The target is a DUF2399 domain-containing protein from Streptomyces. Its binding site is an exposed β-strand edge, flanked on both sides by largely hydrophobic helical surfaces.

Target sequence: MVLGQPSAAAHTLLRHLHEDGARLLYHGDFDWGGLRIATVLLRSVPWHPWRYTATDYRAVAAANPSLPPLTGTPTEAPWDPALAPALTELGVRVEEETVLDLLLADLA

Starting minibinder, 77 residues: GRFFLAVEFTAPASGKLRRFLLEFESESADGSSLEAYAKLLDGAKYKFAESYKIKSAEDLEQFVKFVLEIYKKARKQ

Predicted starting complex, target first:
């Protein structure tokens, strides 16, 4: 039942919160796996990118010159058509821990 | 970790914008288990956090109940 992606029950929870009037803000890894996870969830429940666009990716990459190389099979990002091209162009991956302090500051 | 969700809403009683954080992270490389957190934010500090290891439908139901309880409490503030 439970996989490396959210389960059907987790999707149901998020849909319930959204239908009750909550706004969902999403941030995942900047890598092909992260884009796939985010895409699957978006098909089930609306969310808004939370520092999760091509502009955000380019800024993090510019600020962090030693990021690990991006690997794996490309995929698209339905929430931002510029994101997959940016990932291909710069060729580095960014894990969410790299930006965690910025995300927490947004919630303060 | 794998991804974060902030759940943002306007609390009906106070009219104030409230947020809580959900974090989803796999404990194993094959995805056979999942650790999930729900935290209620108050400024830059977490008020509480709880980790659930989800291996069954019952585990997931307990996690869902916990998140809904946090949400209901936050709506009343």
């Amino acid at each position: 039942m439970v996989l490396g992606q959210p389960s059907a029950a987790a999707h149901t929870l998020l849909r319930h919160l959204h239908e009750d009037g909550a706004r969902l803000l999403y941030h995942g890894d900047f890598d092909w796996g992260g884009l796939r996870i985010a895409t699957v969830l978006l098909r089930s429940v609306p969310w808004h990118p939370w520092r999760y666009t091509a502009t955000d990716y380019r800024a993090v990459a510019a600020a962090n010159p030693s990021l690990p190389p991006l690997t794996g099979t490309p995929t698209e990002a339905p929430w931002d058509p510029a994101l997959a091209p940016a990932l291909t162009e710069l060729g580095v991956r960014v894990e969410e821990e790299t930006v965690l302090d910025l995300l927490l500051a947004d919630l303060a | 970790g794998r991804f974060f969700l902030a759940v943002e809403f306007t609390a009906p009683a106070s009219g104030k914008l409230r947020r809580f954080l959900l974090e989803f992270e796999s404990e194993s490389a094959d995805g056979s288990s999942l650790e999930a957190y729900a935290k209620l934010l108050d400024g830059a500090k977490y008020k509480f956090a709880e980790s659930y290891k989800i291996k069954s439908a019952e585990d997931l139901e307990q996690f869902v109940k916990f998140v809904l309880e946090i949400y209901k409490k936050a709506r009343k503030q």

All structures and binding effects here are computed, and nothing has been measured.

The binder's first strand pairs with the target's edge, making backbone hydrogen bonds to target Arg23, Leu25 and His27. On one side, the binder's helix covers target Ala9, Leu13 and Leu17. On the other, its sheet meets target Trp50 and Leu107. Each round mutates the best design so far, called the template, and is compared with it. Mutations always refer to the binder, and because they come in threes, individual effects can only be inferred.

Round 1 combines p.Phe3Arg, p.Phe24Ile and p.Leu34Phe, and predicted binding is reduced. In the first strand, Arg3 keeps the phenylalanine's contacts with target Tyr26 and Ile37 but loses Pro6. In the second, Ile24 no longer reaches target Ala10. Position 34 has no stable contact either way, so lost hydrophobic packing is a plausible cause.

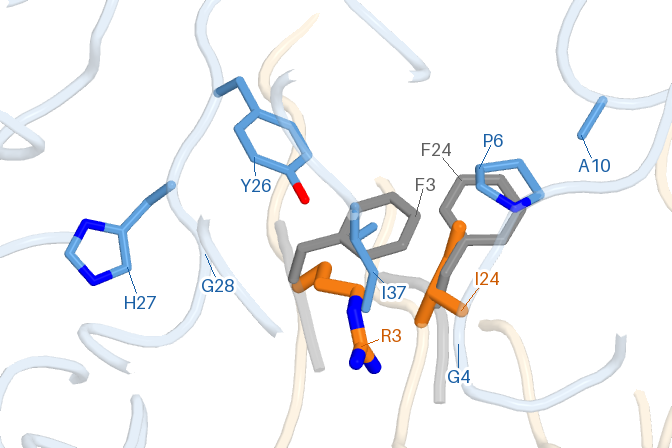
p.Phe3Arg and p.Phe24Ile near target Pro6, Ala10, Tyr26 and Ile37, with old side chains gray, new ones orange and target residues blue. Dashes in these pictures mark polar contacts in a single prediction; the text goes by what most predictions agree on, which may be fewer bonds.

Round 2, with p.Leu21Met, p.Ala44Ile and p.Val67Tyr, is expected to reduce affinity. Leu21 in the binder's second strand touches both target Trp50 and Leu107, whereas methionine keeps only Leu107. On the binder's helix, Tyr67 meets target Leu13 just as valine does. Branched leucine may fit against the tryptophan better than flexible methionine.

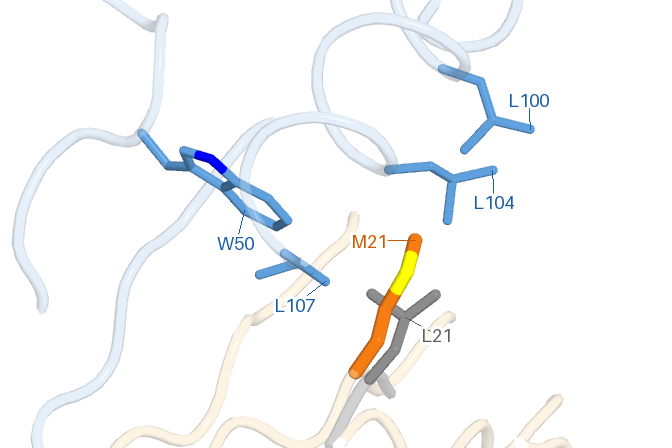
p.Leu21Met beside target Trp50 and Leu107.

Round 3 brings p.Arg2Ile, p.Phe4Tyr and p.Leu41Met, leaving predicted binding essentially unchanged. Tyr4 and Met41 are conservative replacements that keep their predecessors' partners. Position 2 trades a backbone hydrogen bond with target Asp29 for packing against Glu96, and binder Arg75 loses its salt bridge to target Asp20. The starting design remains the template.

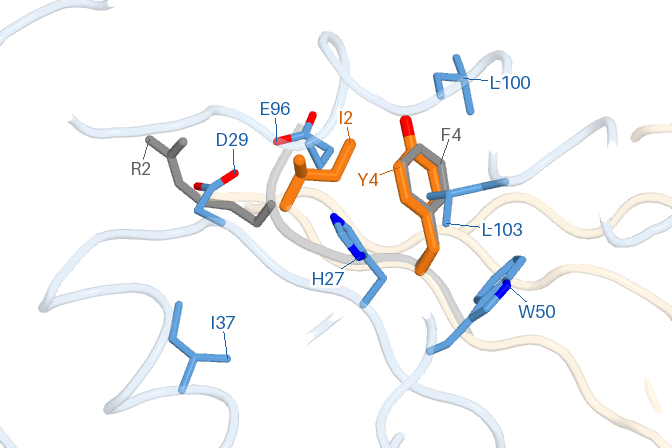
p.Phe4Tyr and p.Arg2Ile near target Asp29, Glu96, Leu100 and Leu103.

In round 4, p.Gly1Asn, p.Arg19Asn and p.Gly31Leu give a large predicted loss. The variant cannot be placed reliably on the target, so there are no new contacts to interpret. In the template, Arg19 rests against target Leu107, while both loop glycines only graze the target. Asparagine may be too short at position 19, or the loops may need glycine's flexibility.

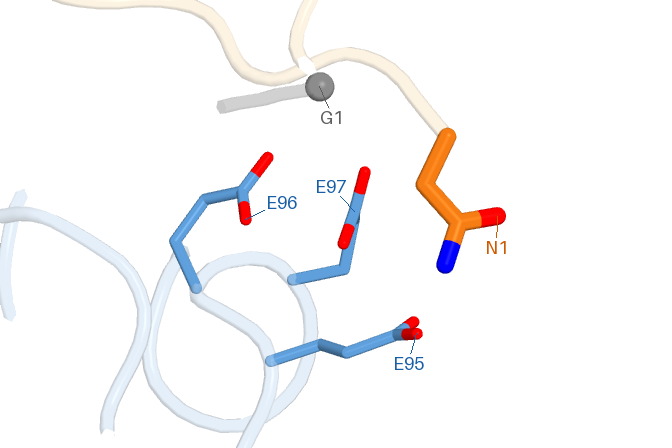
p.Gly1Asn overlaid on the template's pose, near target Glu95, Glu96 and Glu97.

Round 5 introduces p.Phe3Trp, p.Phe4Ile and p.Ala44Arg, and the modelled interface improves. The larger Trp3 keeps target Tyr26 and Ile37 and exchanges Pro6 for target Leu41. Ile4 retains the backbone bond to target His27 and packs against His27, Trp50 and Glu96, giving up Leu100 and Leu103. In a binder loop, Arg44 settles against target Ala108. Isoleucine's preference for strands may help, but no mutation is isolated. All three enter the template.

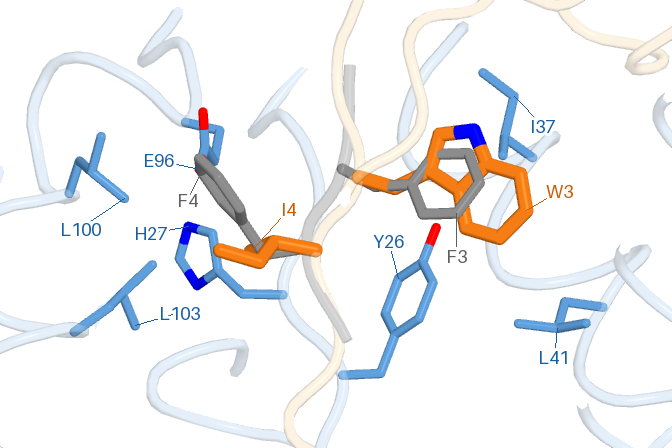
p.Phe4Ile and p.Phe3Trp among target Tyr26, His27, Ile37, Leu41 and Glu96.

Round 6 makes p.Trp3Glu, p.Ala6Leu and p.Leu41Tyr, a set expected to enhance affinity. Midway along the pairing strand, Leu6 keeps alanine's backbone bond to target Leu25 and its packing with Leu25 and Trp50, then extends to Leu107. Filling this hydrophobic space may outweigh the losses: Glu3 still lies against target Tyr26 and Ile37 but misses target Leu41, and binder Tyr41 has no persistent contact in this model. The set is carried forward.

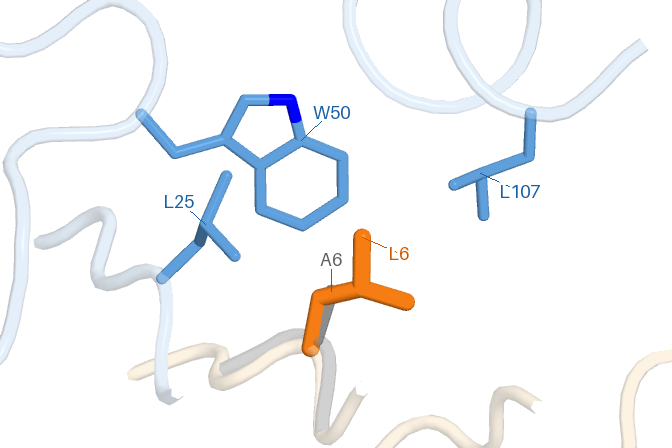
p.Ala6Leu beside target Leu25, Trp50 and Leu107.

With p.Glu8Arg, p.Leu60Met and p.Arg75His in round 7, predicted binding is sharply reduced. No dependable complex emerges. In the template, Glu8 forms a salt bridge with target Arg23, Arg75 forms one with target Asp20, and Leu60 touches target Ala9. Arg8 would face a like charge, and histidine is shorter than arginine and mostly neutral, so disrupted charge pairing is a reasonable suspect.

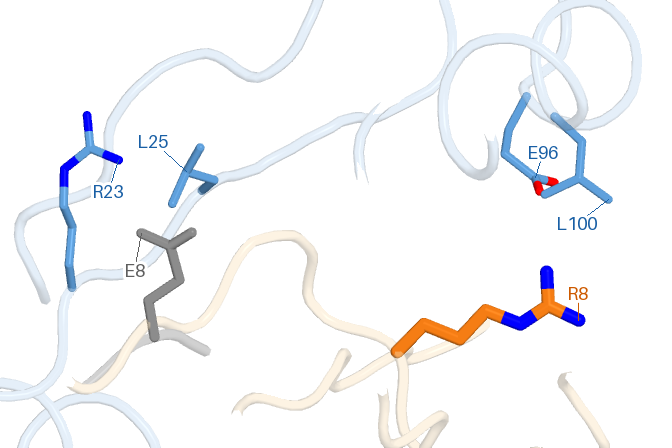
p.Glu8Arg overlaid on the template's pose, near target Arg23 and Leu25.

Round 8 tries p.Glu3Asp, p.Leu6Phe and p.Phe24Ile, and the modelled interface deteriorates badly. The shorter Asp3 hydrogen-bonds to target Tyr26 but loses Ile37, and Ile24 again gives up target Ala10. Phe6 keeps leucine's partners, yet binder Leu21 comes away from target Trp50, suggesting that the ring crowds its neighbor.

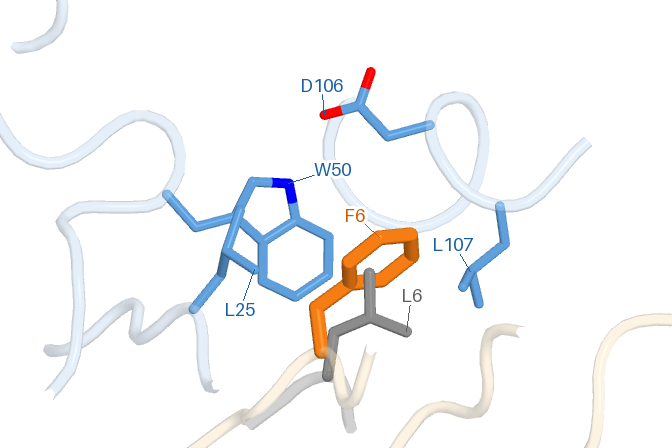
p.Leu6Phe beside target Leu25, Trp50 and Leu107.

Round 9, comprising p.Glu3Asp, p.Ile4Val and p.Glu8Leu, is predicted to be very harmful. All three sit in the pairing strand. Asp3 leaves target Tyr26 and Ile37, and Val4 loses target Trp50 and the backbone bond to His27. Leu8 still touches target Leu25 but has neither the salt bridge nor the backbone bond to Arg23. The binder shifts, as might happen if its strand loosened at both ends.

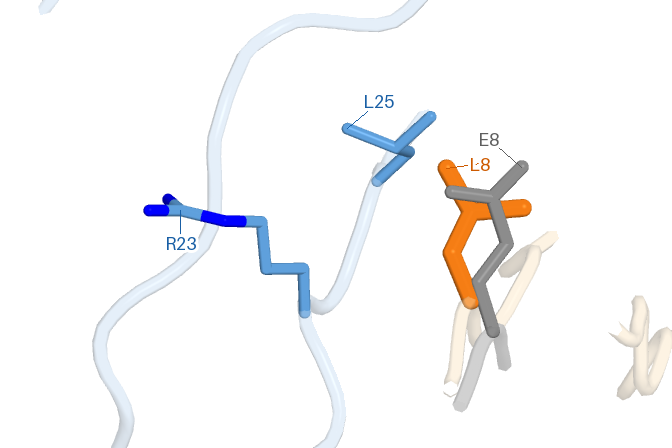
p.Glu8Leu next to target Arg23 and Leu25.

In round 10, p.Leu6Lys, p.Leu22Ala and p.Tyr41Leu are expected to reduce affinity greatly. Lys6 touches the same residues as leucine but brings a charge into a hydrophobic patch. Position 22 scarcely meets the target, so alanine there may instead hollow out the binder's core. Although binder Leu41 regains target Leu107, the binder moves, separating its Leu5 from target Tyr26 and its Val64 from target Leu13.

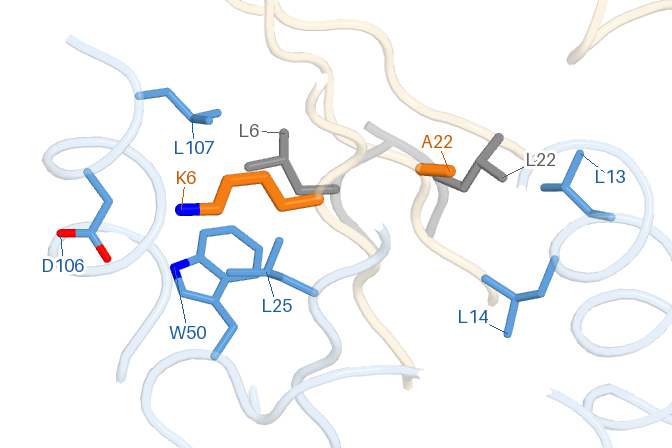
p.Leu6Lys and p.Leu22Ala with target Leu13, Leu14, Leu25, Trp50 and Leu107.

Round 11 applies p.Phe9Tyr, p.Ala29Lys and p.Phe63Glu, for a large predicted loss. Direct contacts explain little: Tyr9 keeps target Ala22, Lys29 only brushes the target, and position 63 has no stable partner before or after. A charge replacing phenylalanine may unsettle the binder's helix. Consistent with that, the binder repositions, its Val64 leaves target Leu13, and its Tyr71 loses a hydrogen bond to target Asp20.

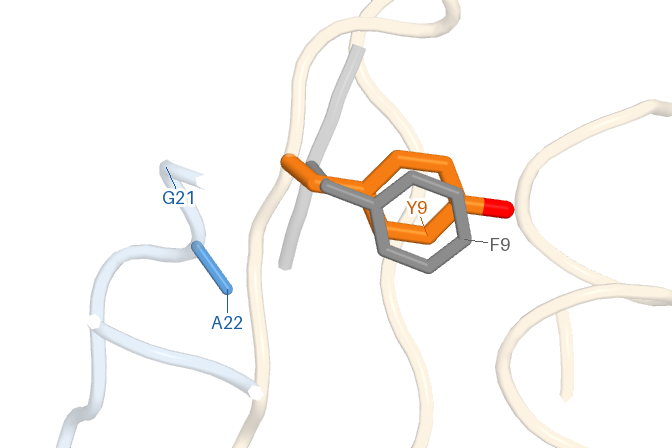
p.Phe9Tyr near target Gly21 and Ala22.

Round 12 tests p.Gly1Arg, p.Glu3Thr and p.Tyr41Met, and predicted binding is reduced. Arg1 gains salt bridges with target Asp29 and Asp31, and Met41 reaches target Leu107 as binder Tyr46 loses it. Thr3 hydrogen-bonds to target Tyr26 but, like aspartate, falls short of Ile37. Salt bridges at a mobile, solvated terminus may be too weak to offset the lost packing.

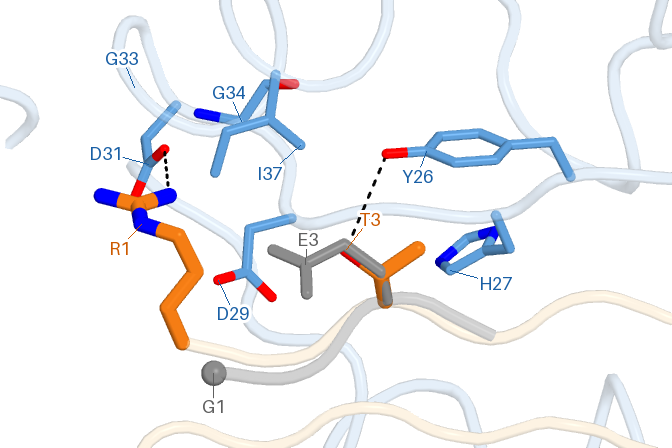
p.Glu3Thr and p.Gly1Arg near target Tyr26, Asp29, Asp31 and Ile37.

Round 13's combination of p.Ile4Arg, p.Leu5Met and p.Arg19Phe is predicted to be harmful. Arg4 forms a salt bridge with target Glu96, Met5 adds target Leu24 and Trp47, and Phe19 leans on target Leu107. Against those additions, position 4 loses target Trp50 and binder Tyr46 loses target Leu107. The contacts do not clearly explain the result.

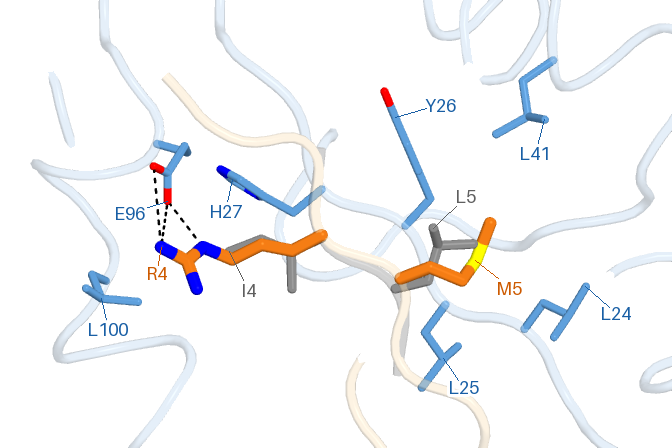
p.Ile4Arg and p.Leu5Met among target Leu24, Tyr26, His27 and Glu96.

Round 14 uses p.Leu5Val, p.Leu34Met and p.Tyr46Glu, and is predicted to be harmless, with no clear gain. Val5 keeps target Leu14 and Tyr26 and adds Leu24, while Met34 finds target Val2. Glu46 abandons the tyrosine's packing against target Leu104 and Leu107, so that loop contact appears either dispensable or compensated. The round 6 template stays.

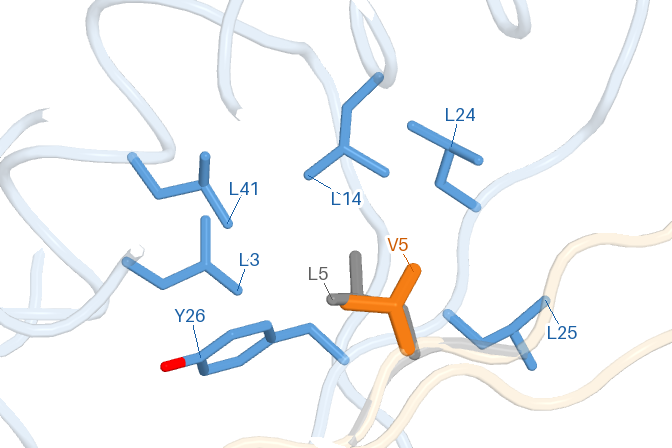
p.Leu5Val beside target Leu14, Leu24 and Tyr26.

In round 15, p.Leu34Met, p.Leu60Gly and p.Val64Ile give a large predicted gain. Met34 in the third strand touches target Pro6, where leucine has no lasting contact. On the helix, Gly60 largely releases target Ala9, while Ile64 keeps Ala9 and Leu13 and adds Thr12. Binder Gly1, Arg2 and Arg19 gain hydrogen bonds to target Asp29, Glu96 and Leu107 respectively, and binder Glu23 no longer sits near the like-charged Glu96. Binder Ile4 and Tyr46 do lose target Trp50 and Leu107.

Redistributing bulk along the helix may seat the whole binder better. Met34 also appears in the neutral round 14, so it may not suffice alone. All three mutations join the template.

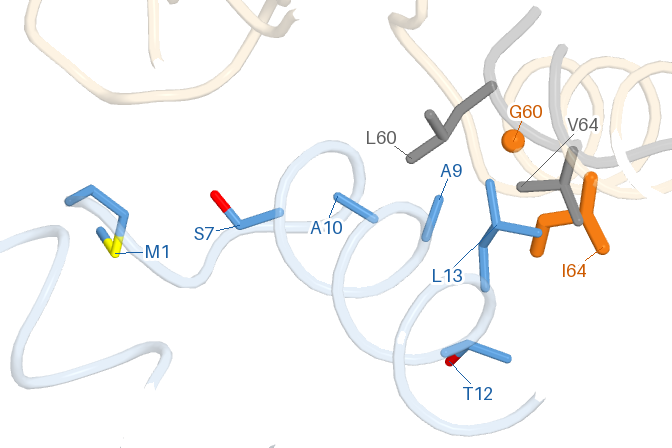
p.Val64Ile and p.Leu60Gly facing target Ala9, Thr12 and Leu13.

With p.Ile4Phe, p.Leu22Ile and p.Ala57Lys in round 16, the modelled interface deteriorates severely. The restored Phe4 adds target Trp50, Leu100 and Leu103, while positions 22 and 57 stay marginal to the interface. However, binder Gly1 and Arg19 lose their new hydrogen bonds, and binder Glu3 leaves target Ile37. The ring may suit this template less well, or Ile22 may disturb the core.

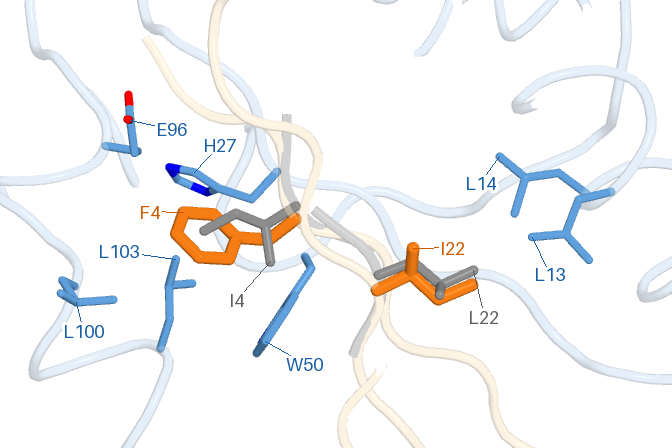
p.Ile4Phe and p.Leu22Ile with target Leu13, Leu14, Trp50, Leu100 and Leu103.

Round 17 brings p.Leu6Ile, p.Phe20His and p.Asp30Asn, and predicted binding is greatly reduced. The model finds no convincing placement. In the template, Leu6 nestles among target Leu25, Trp50 and Leu107, Phe20 skims target Leu17, and Asp30 has no regular partner. Isoleucine's different branching could spoil the fit, or polar His20 could weaken the binder's fold.

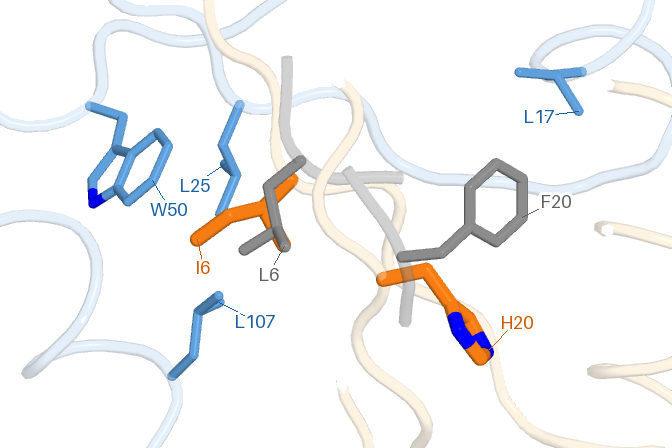
p.Leu6Ile and p.Phe20His overlaid on the template's pose, near target Leu17, Leu25, Trp50 and Leu107.

Round 18, with p.Arg19Met, p.Leu22Glu and p.Gly31Ser, is expected to reduce affinity sharply. The bound arrangement is again uncertain. Methionine cannot replace the arginine side chain as a hydrogen-bond donor to the backbone of target Leu107. Glu22 would put a charge near target Leu13, Leu14 and Leu17, and Ser31 replaces a loop glycine close to target Pro6. Any of these could contribute.

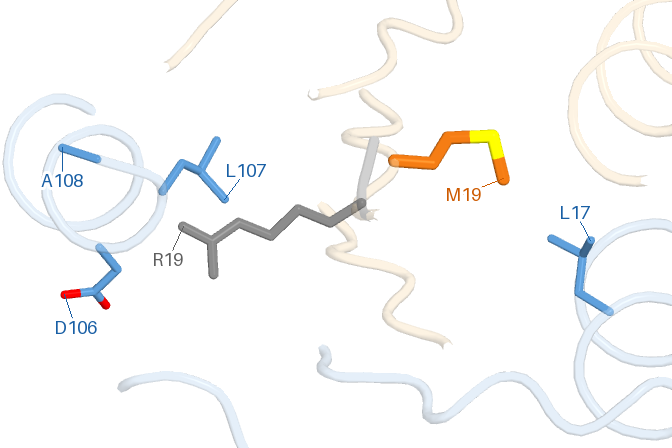
p.Arg19Met overlaid on the template's pose, near target Asp106, Leu107 and Ala108.

Round 19 combines p.Glu8Tyr, p.Ser32Met and p.Gly43Asp, producing a large predicted loss. Tyr8 leaves target Arg23 and takes over Leu6's partners, target Leu25, Trp50 and Leu107. Binder Leu6 in turn pairs with target His27, so the strand has slipped by two residues. The two loop positions make little contact before or after. Plausibly, the aromatic ring favors the hydrophobic patch, and no salt bridge remains there to hold the register.

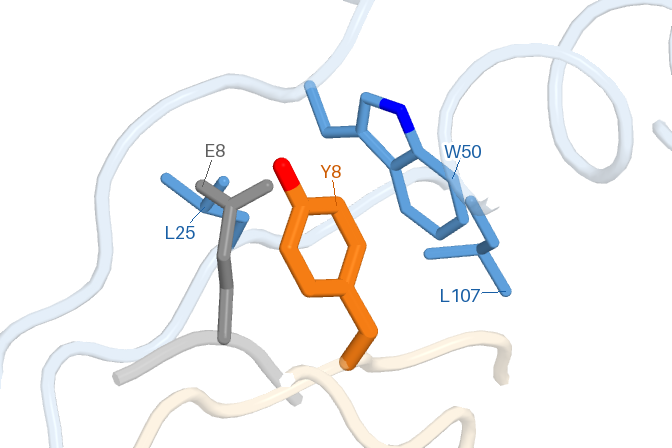
p.Glu8Tyr near target Leu25, Trp50 and Leu107, with the template binder overlaid on the new pose.

The best design overall comes from round 15, with predicted binding much improved over the start. It carries p.Phe3Glu, p.Phe4Ile, p.Ala6Leu, p.Leu34Met, p.Leu41Tyr, p.Ala44Arg, p.Leu60Gly and p.Val64Ile.

Final sequence: GREILLVEFTAPASGKLRRFLLEFESESADGSSMEAYAKLYDGRKYKFAESYKIKSAEDGEQFIKFVLEIYKKARKQ

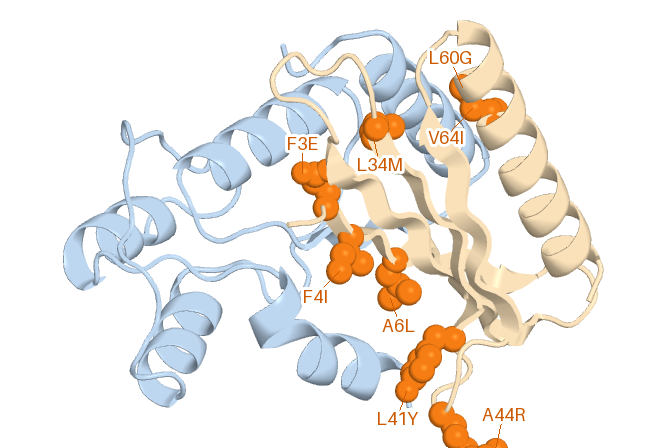
The final complex, with the target pale blue, the binder pale orange and side chains that differ from the start as orange spheres.

For this target, the predictions favor an edge strand whose positions 4, 6 and 8 pair with target His27, Leu25 and Arg23. Aliphatic side chains suit its middle: Ile4, leucine or valine at 5, Val7, and Leu6 reaching target Trp50 and Leu107. Glu8 complements target Arg23, and position 3 appears to benefit from enough length to reach target Ile37.

On one flank, the favored design covers target Leu107 with Arg19, Leu21 and, in the final model, Tyr41. On the other, binder Phe24 and Met34 meet target Ala10 and Pro6. The binder's helix combines a small residue at 60 with hydrophobic Phe63, Ile64, Val67 and Leu68 around target Leu13, while its Tyr71 and Arg75 engage target Asp20.

With the caveat that every mutation comes in company, the predictions argue against replacing binder Glu8, putting charge, a ring or β-branching at position 6, shrinking Phe24, or making positions 20, 22 and 63 polar. They favor preserving the strand register and hydrophobic fit over simply adding contacts.